# Fitting a minibinder to ribosomal protein bS6

The surface this binder covers is an exposed stretch of beta sheet, bordered by a loop and by the target's C-terminal tail. It belongs to small ribosomal subunit protein bS6 from Dehalococcoidia. The binder is a largely helical chain of 91 residues. Every structure and outcome here is a computational prediction, and none comes from an assay.

Target sequence: MPRATISKRKRKETVSVAGDAGQKRNYELVMVLNPGSAEDKIETKVDSLNQNIVDFGGEISGVEQWGRRKLAYPIKNFMEGYYVLTRCTISPSQTGSLEAKLRISEDVLRHMLIKLDD

Starting binder: MEELSDEEINRMLDEEMEKRGIKVDEEARESMREFMREVEGVDAKDLKKLRKILRRYLRELGPDVIEVMMEKMGRHRVFRKLRRLISYRRR

Folding the sequences together gives this model.
Amino acid sequence: MPRATISKRKRKETVSVAGDAGQKRNYELVMVLNPGSAEDKIETKVDSLNQNIVDFGGEISGVEQWGRRKLAYPIKNFMEGYYVLTRCTISPSQTGSLEAKLRISEDVLRHMLIKLDD
Amino acid sequence: MEELSDEEINRMLDEEMEKRGIKVDEEARESMREFMREVEGVDAKDLKKLRKILRRYLRELGPDVIEVMMEKMGRHRVFRKLRRLISYRRR
């Protein structure tokens, strides 16, 4: 069963009290993940990490797995990382919280959030 | 607008990467030079092309090296534009 996000929920009306005009912007989130063991389910890991976008009020429109790649230098003794690009929308007021959450995740070696809107 | 030689650029980047504990091999260094060459002819208003280039070199070099380059190449018009495409990060 996919993790239902806290699904269902109410509208964001109660959580967007301070809304920054309520507008979401388009982003691409690139994550470099701990490659894990061969038995790790990378899709489950990706889904769990992408849930953070939803938890901060965003929406996911697509995911591209770039696969395992050699890193330009070792990070935490890993010579490879698993690259994932997630296309999403989220309020600019929440991007700091999203990035902070990713920064403390043991599965995320690095990330970069790229703006898509002019 | 001040022009820096390839040697000066490489030394500046090496110093910053060393301060951050980033030690790249020669393959990555060549990719960094290719990134700089590829952006030289790019129209800074062509955002689709800039994003494509950014994604390519992000894939080849990773976020840390890209960050160093954005930080140290701030005089270059295209690098300034690329930096604005990246969301602000807190440390």
């Amino acid at each position: 069963m996919p993790r239902a996000t806290i699904s269902k929920r109410k509208r964001k009306e109660t959580v967007s009290v301070a809304g920054d005009a309520g507008q979401k912007r388009n982003y691409e989130l690139v994550m470099v993940l701990n490659p894990g063991s061969a038995e790790d389910k990378i899709e489950t890991k990706v889904d769990s990490l992408n849930q953070n976008i939803v938890d901060f009020g965003g929406e996911i429109s697509g995911v591209e797995q770039w696969g395992r790649r050699k890193l330009a230098y070792p990070i935490k003794n890993f010579m490879e990382g698993y690259y994932v690009l997630t296309r999403c929308t989220i309020s600019p007021s929440q991007t700091g919280s999203l990035e902070a959450k990713l920064r403390i995740s043991e599965d995320v070696l690095r990330h970069m959030l790229i703006k898509l809107d002019d | 607008m001040e022009e820096l030689s390839d040697e000066e650029i490489n030394r500046m980047l090496d110093e910053e990467m060393e301060k951050r504990g980033i030690k790249v091999d020669e393959e990555a260094r060549e990719s960094m030079r290719e990134f700089m060459r590829e952006v030289e002819g790019v129209d800074a208003k062509d955002l689709k092309k800039l994003r494509k280039i950014l994604r390519r070199y992000l894939r080849e070099l990773g976020p840390d090296v890209i960050e160093v380059m954005m930080e140290k190449m701030g005089r270059h018009r295209v690098f300034r534009k690329l930096r604005r495409l990246i969301s602000y990060r807190r440390r």

Each step makes several replacements in the running best, initially the starting binder, and is compared with it. Because they arrive together, their individual roles can only be inferred. Residues belong to the binder unless marked as the target's.

## Step 1. What do p.Asp25Glu, p.Leu47His and p.Arg55Asp do?

Result: The predicted effect is strongly negative, and the starting design stays.

In helix 3, Arg55 forms a salt bridge with target Glu28. Aspartate puts a negative charge beside that same acid, a likely source of repulsion. Glu25 also loses the loop's salt bridge to target Lys70. His47 gains a hydrogen bond to target Asp118, which apparently cannot compensate.

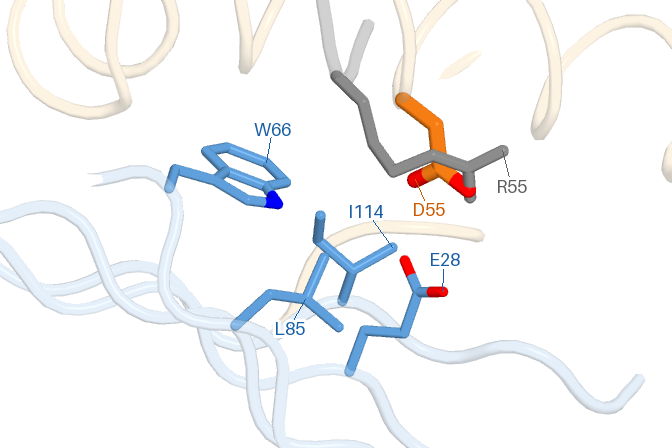
The p.Arg55Asp site, with the old side chain in gray, the new one in orange, and target Glu28, Trp66, Leu85 and Ile114 in blue. In every panel, a dashed line is a polar contact in that particular model; the text follows the consensus of the predictions, so the two can differ.

## Step 2. How does the binder fare with p.Lys23Ser, p.Ala28Asn and p.Leu47Tyr?

Result: It underperforms in silico by a wide margin and is set aside.

Positions 23 and 28 only graze target Ala72, before and after, while Tyr47 rests more fully against target Asp118. Leu58 shifts from target Val30 to Ile114. These small changes do not explain so large a drop.

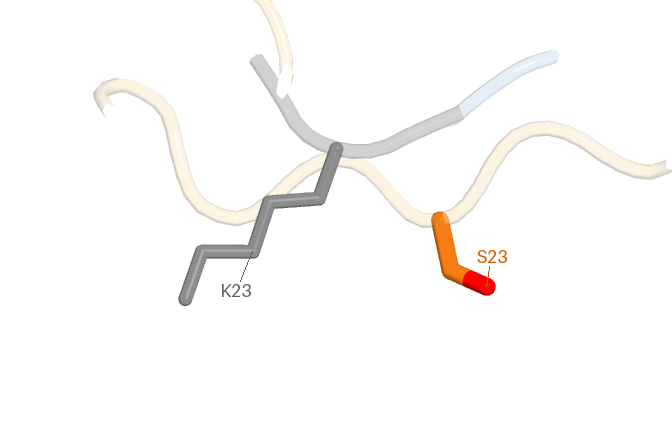
The p.Lys23Ser site, with no target residue near enough to be drawn.

## Step 3. What follows from p.Gly21Tyr, p.Asp64Glu and p.Ile66Leu?

Result: The modelled interface deteriorates sharply, so none is kept.

In helix 4, Asp64 makes a hydrogen bond to target Tyr73 and a salt bridge with target Arg110. The longer glutamate keeps the bridge but loses the hydrogen bond, which may contribute. Leu66 still lies against target Met112, and Tyr21, like the glycine, only brushes target Tyr73.

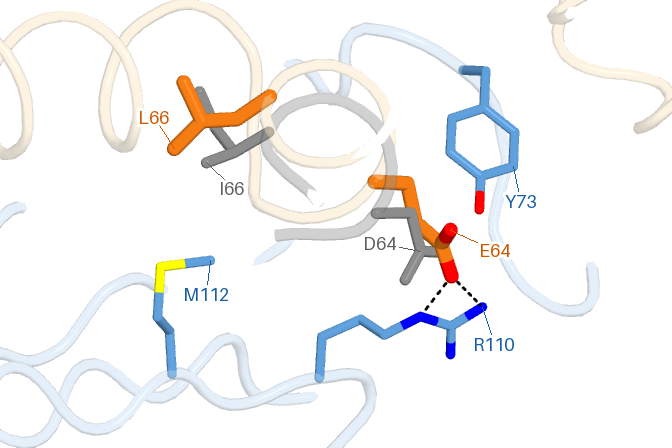
Replacements p.Asp64Glu and p.Ile66Leu beside target Tyr73, Arg110 and Met112.

## Step 4. What about p.Lys23Leu, p.Asp64Tyr and p.Arg84Lys?

Result: This set is predicted to be highly deleterious and is dropped.

Tyr64 still sits against target Tyr73 and Arg110, but without the aspartate's hydrogen bond or salt bridge. Bulk seems a poor substitute for polar pairing here. Positions 23 and 84 remain peripheral, although Ser87 picks up a hydrogen bond to target Glu99.

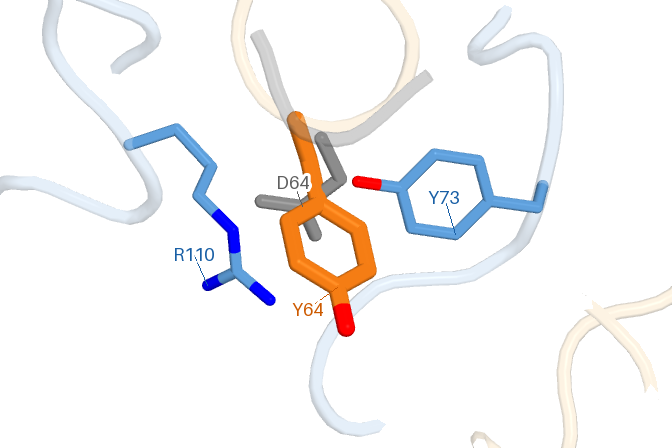
Replacement p.Asp64Tyr with target Tyr73 and Arg110.

## Step 5. Where do p.Pro63Ser, p.Leu85Ile and p.Ile86Leu lead?

Result: The combination is predicted to be very harmful, leaving the starting design in place.

Ser63 trades proline's packing against target Val32 and Arg110 for hydrogen bonds to target Tyr83. Ile85 and Leu86 both reach target Ile114, but Arg51 loses its hydrogen bonds to the backbone of target Lys115 and Leu116. Either the lost packing or the looser hold on the tail could matter.

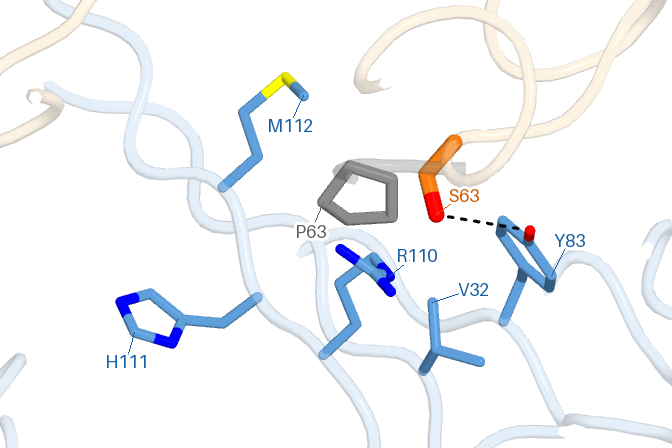
Replacement p.Pro63Ser among target Val32, Tyr83, Arg110, His111 and Met112.

## Step 6. What do p.Leu47Lys, p.Asp64His and p.Ser87Tyr bring?

Result: The modelled interface improves, and all three enter the running best.

His64 gives up the salt bridge but nestles among target Leu71, Tyr73, Ile75 and Arg110. It hydrogen-bonds to the backbone of target Tyr73, and its own backbone also bonds to that residue. A compact ring with polar nitrogens plausibly suits this partly nonpolar loop.

Near the binder's C terminus, Tyr87 keeps the backbone pairing with target Leu113 and extends to target Thr95 and Glu99. Lys47 only skims target Asp118.

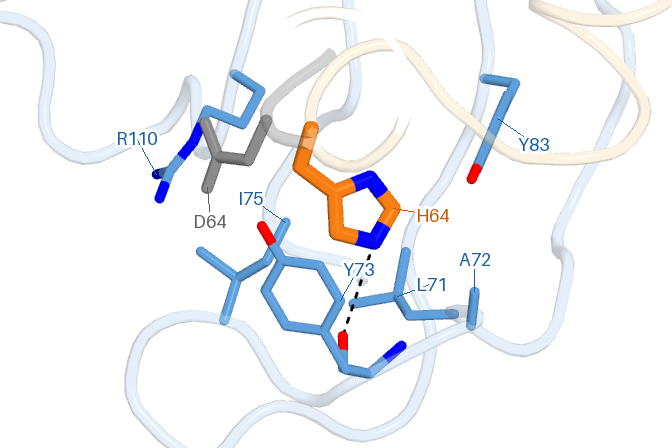
Replacement p.Asp64His with target Leu71, Tyr73, Ile75 and Arg110.

## Step 7. How do p.Ile22Val, p.Lys72Ala and p.Tyr87Val play out?

Result: The variant outperforms the running best in silico and takes its place.

Val87 leaves target Thr95 and Glu99 and settles against target Tyr27, Leu113 and Lys115, with its backbone pairing intact. Valine favors extended backbones, which may suit a segment running alongside a target strand. Val22 keeps its contact with target Tyr73, and Val68 gains one. Position 72 makes no lasting contact in either form.

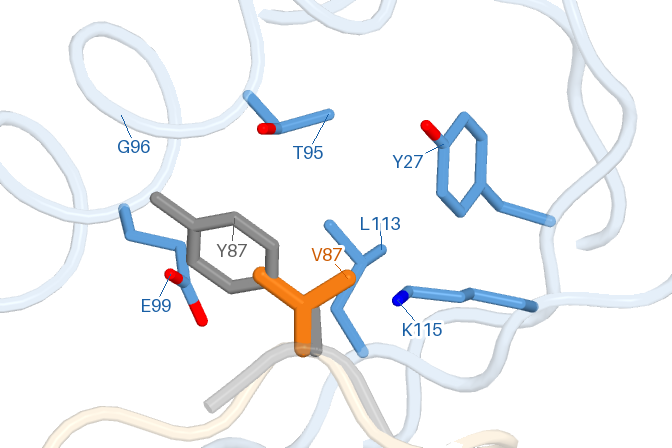
Replacement p.Tyr87Val with target Tyr27, Thr95, Glu99, Leu113 and Lys115.

## Step 8. What is the effect of p.Ala28His, p.Arg56Lys and p.Ile86Val?

Result: The set is predicted to be neutral and is not carried forward.

Val86 preserves isoleucine's branched, nonpolar contact with target Met112. His28 gains packing against target Ala72 while Val24 loses it, perhaps an even exchange. Neither residue at position 56 steadily engages the target.

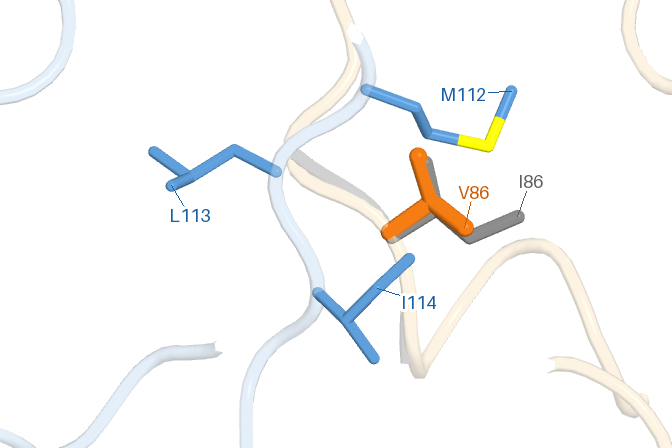
Replacement p.Ile86Val beside target Met112, Leu113 and Ile114.

## Step 9. What happens with p.Pro63Phe, p.His64Ile and p.Arg84Tyr?

Result: A large negative effect is predicted, and the running best stands.

Ile64 touches target Ala72 and Tyr73, but its side chain cannot hydrogen-bond, and histidine's contacts with target Leu71, Ile75 and Arg110 vanish. Phe63 keeps target Val32 but exchanges target Met112 for Arg110. Tyr84 stays marginal. A poorer fit of helix 4 is a plausible cause, despite a new salt bridge from Glu67 to target Arg110.

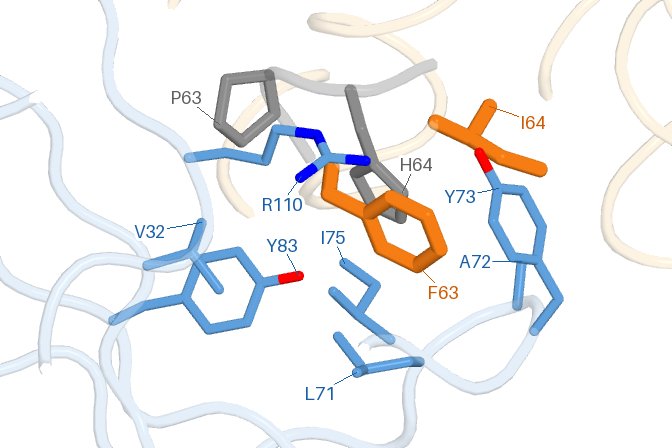
Replacements p.Pro63Phe and p.His64Ile with target Val32, Leu71, Tyr73, Ile75 and Arg110.

## Step 10. How about p.Leu54Arg, p.Gly62Met and p.Ile66Thr?

Result: This design underperforms severely in silico and is discarded.

No reliable binding arrangement emerges, so its contacts cannot be read. In the running best, Leu54 covers target Ile114 and Ile66 covers target Met112. Charged or polar groups probably suit these greasy spots poorly. Losing Gly62 might also strain the turn into helix 4.

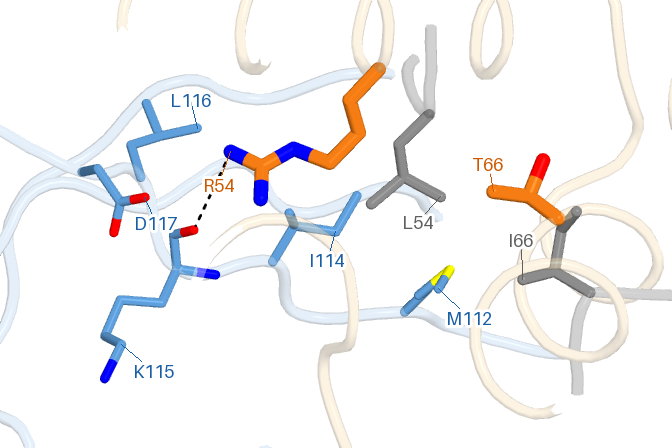
Replacements p.Leu54Arg and p.Ile66Thr near target Met112, Ile114 and Lys115.

## Step 11. What comes of p.Leu61Pro, p.Arg84Leu and p.Ile86Ser?

Result: The modelled interface deteriorates greatly, and the replacements are left behind.

Small, polar Ser86 only skirts target Met112, where isoleucine packs, and Leu58 loses that methionine too. Uncovering it may be costly. Pro61 loses leucine's faint contacts and could distort the end of helix 3. Leu84 remains at the fringe, near target Lys115.

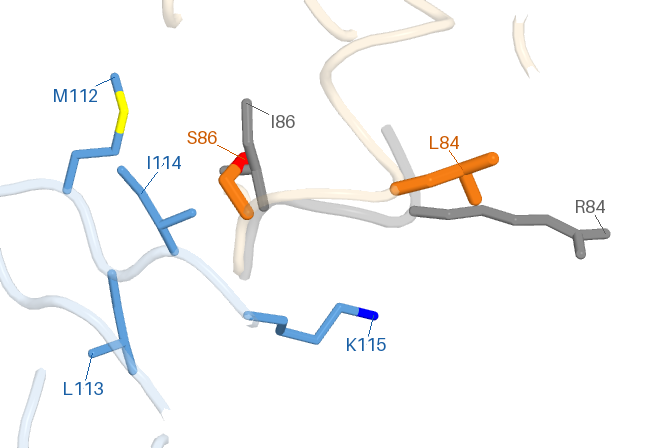
Replacements p.Ile86Ser and p.Arg84Leu with target Met112, Leu113, Ile114 and Lys115.

## Step 12. What do p.Lys23Ala, p.Leu58Met and p.Arg59Ala do?

Result: They are predicted to be harmless but bring no gain, so the running best is unchanged.

Met58 stays on the nonpolar patch, keeping target Met112 and swapping target Ile114 for Val30. Ala59 retains the contact with target Trp66 and the backbone hydrogen bond to target Arg69, while removing a positive charge beside it. The long arginine thus looks dispensable. Position 23 remains peripheral.

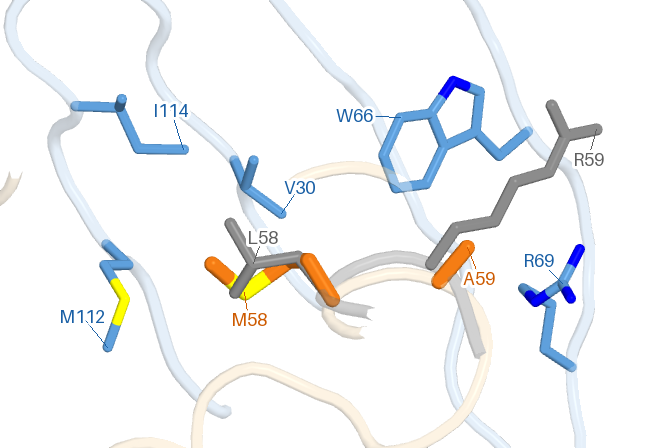
Replacements p.Leu58Met and p.Arg59Ala with target Val30, Trp66, Arg69, Met112 and Ile114.

## Step 13. How does the design respond to p.Val22Ala, p.Val24Thr and p.His64Glu?

Result: The predicted effect is essentially nil, and nothing is adopted.

Glu64 sits differently than in step 3. It hydrogen-bonds to the backbone of target Ala72 and to target Tyr83, and keeps its own backbone bond to target Tyr73. These links may stand in for histidine's. Thr24 loses valine's hold on the target loop, but Ala22 stays in contact, and Met17 and Arg20 join it.

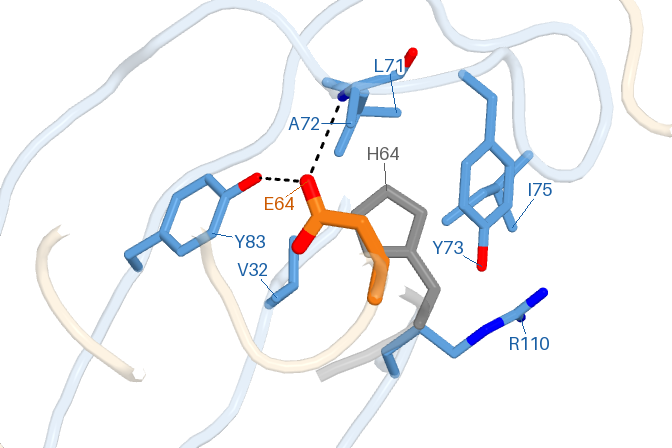
Replacement p.His64Glu with target Ala72, Tyr73, Tyr83 and Arg110.

## Step 14. What follows from p.Val22Leu, p.Arg55Ala and p.His64Trp?

Result: Together they are predicted to be strongly deleterious and are not kept.

Ala55 forfeits the salt bridge with target Glu28 and the packing against target Trp66. Trp64 touches target Tyr73, Ile75 and Arg110 but makes none of histidine's hydrogen bonds. Leu22 slips off target Tyr73. Any of these losses could contribute.

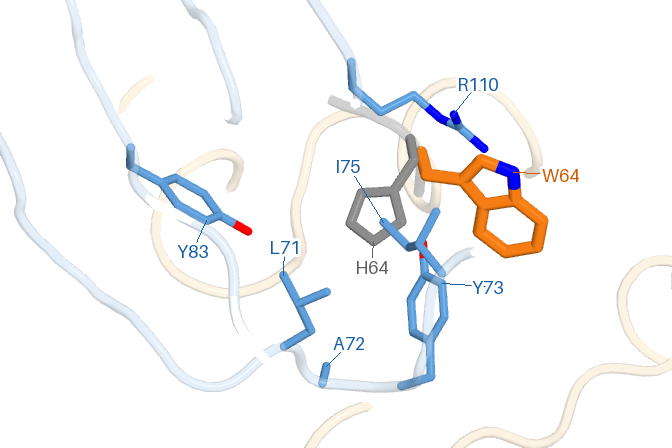
Replacement p.His64Trp with target Leu71, Tyr73, Ile75 and Arg110.

## Step 15. Where do p.His64Asp, p.Leu85Phe and p.Val87Arg take the design?

Result: It underperforms heavily in silico, and the running best holds.

Asp64 recovers its original hydrogen bond and salt bridge but lacks histidine's reach to target Leu71 and Ile75. Arg87 hydrogen-bonds to target Thr95 and leaves target Tyr27 and Lys115. Backbone pairing survives at both 85 and 87, suggesting that it is not sufficient alone.

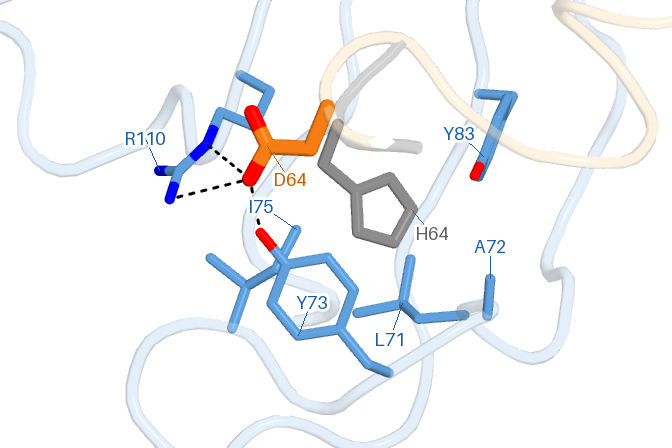
Replacement p.His64Asp with target Leu71, Tyr73, Ile75 and Arg110.

## Step 16. What is the effect of p.Leu58Thr, p.Arg59Tyr and p.Pro63Ile?

Result: The trio is predicted to be neutral and is passed over.

Thr58 gives up target Met112 and Ile114, and Ile66 also leaves that methionine. However, Ile63 spreads across target Val30, Val32, Arg110, His111 and Met112, and Leu54 reaches the methionine too. Tyr59 lies against target Trp66, Arg69 and Tyr83. The nonpolar coverage seems redistributed, with little net loss.

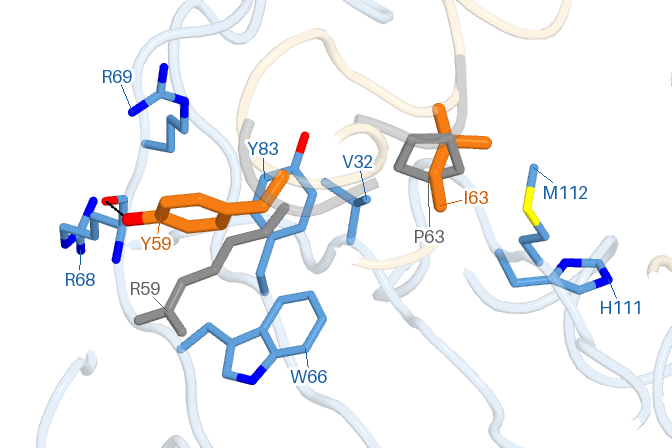
Replacements p.Pro63Ile and p.Arg59Tyr with target Val32, Trp66, Arg69, Tyr83 and Met112.

## Step 17. What happens with p.Arg59Glu, p.Glu60Lys and p.Val65Ile?

Result: The predicted effect is negative, and the running best is retained.

Glu59 turns a like-charge encounter with target Arg69 into a salt bridge, and Ile65 adds target Ala72 to its contact with Tyr73. Yet position 59 loses its backbone bond to target Arg69, His64 loses its bond to the backbone of target Tyr73, and Lys60 has no stable contact. The lost hydrogen bonds may outweigh the new charge pair.

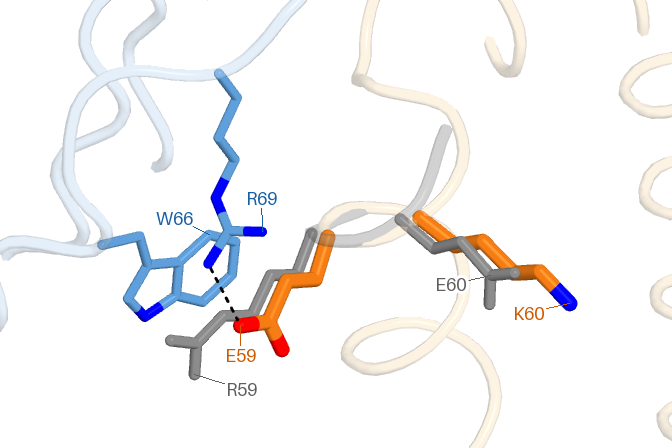
Replacements p.Arg59Glu and p.Glu60Lys with target Trp66 and Arg69.

## What this target wants

The best design overall comes from step 7. It carries p.Ile22Val, p.Leu47Lys, p.Asp64His, p.Lys72Ala and p.Ser87Val, outperforms the start in silico, and has a confidently predicted interface.

Final binder: MEELSDEEINRMLDEEMEKRGVKVDEEARESMREFMREVEGVDAKDKKKLRKILRRYLRELGPHVIEVMMEAMGRHRVFRKLRRLIVYRRR

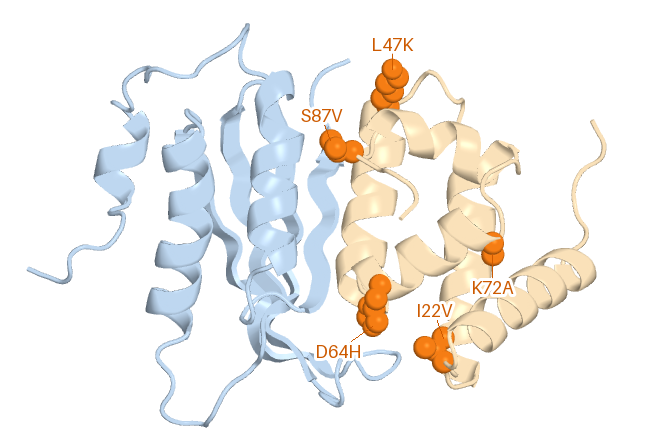
The final complex, with the target in pale blue, the binder in pale orange, and side chains that differ from the start as orange spheres.

The predictions favor nonpolar cover over target Val32, Met112 and Ile114, supplied by binder positions 54, 58, 63, 66 and 86. There is some latitude: Met58 and Val86 appear in neutral designs, as does Thr58 alongside Ile63.

At the target loop around Tyr73, they favor a residue at 64 that both packs and hydrogen-bonds to the loop's backbone. Histidine does so, glutamate can in some settings, and valines at 22, 24, 65 and 68 add support. They also favor Arg55 opposite target Glu28, Arg51 against the tail's backbone, and backbone pairing from 85 and 87 to target Lys115 and Leu113, with valine at 87.

The features to avoid, each seen only alongside other replacements, are an acid or alanine at 55, isoleucine or large aromatics at 64, and charged or polar side chains at 54, 66 and 86. In these models, a new salt bridge is no guarantee of a gain when packing or backbone hydrogen bonds are lost with it.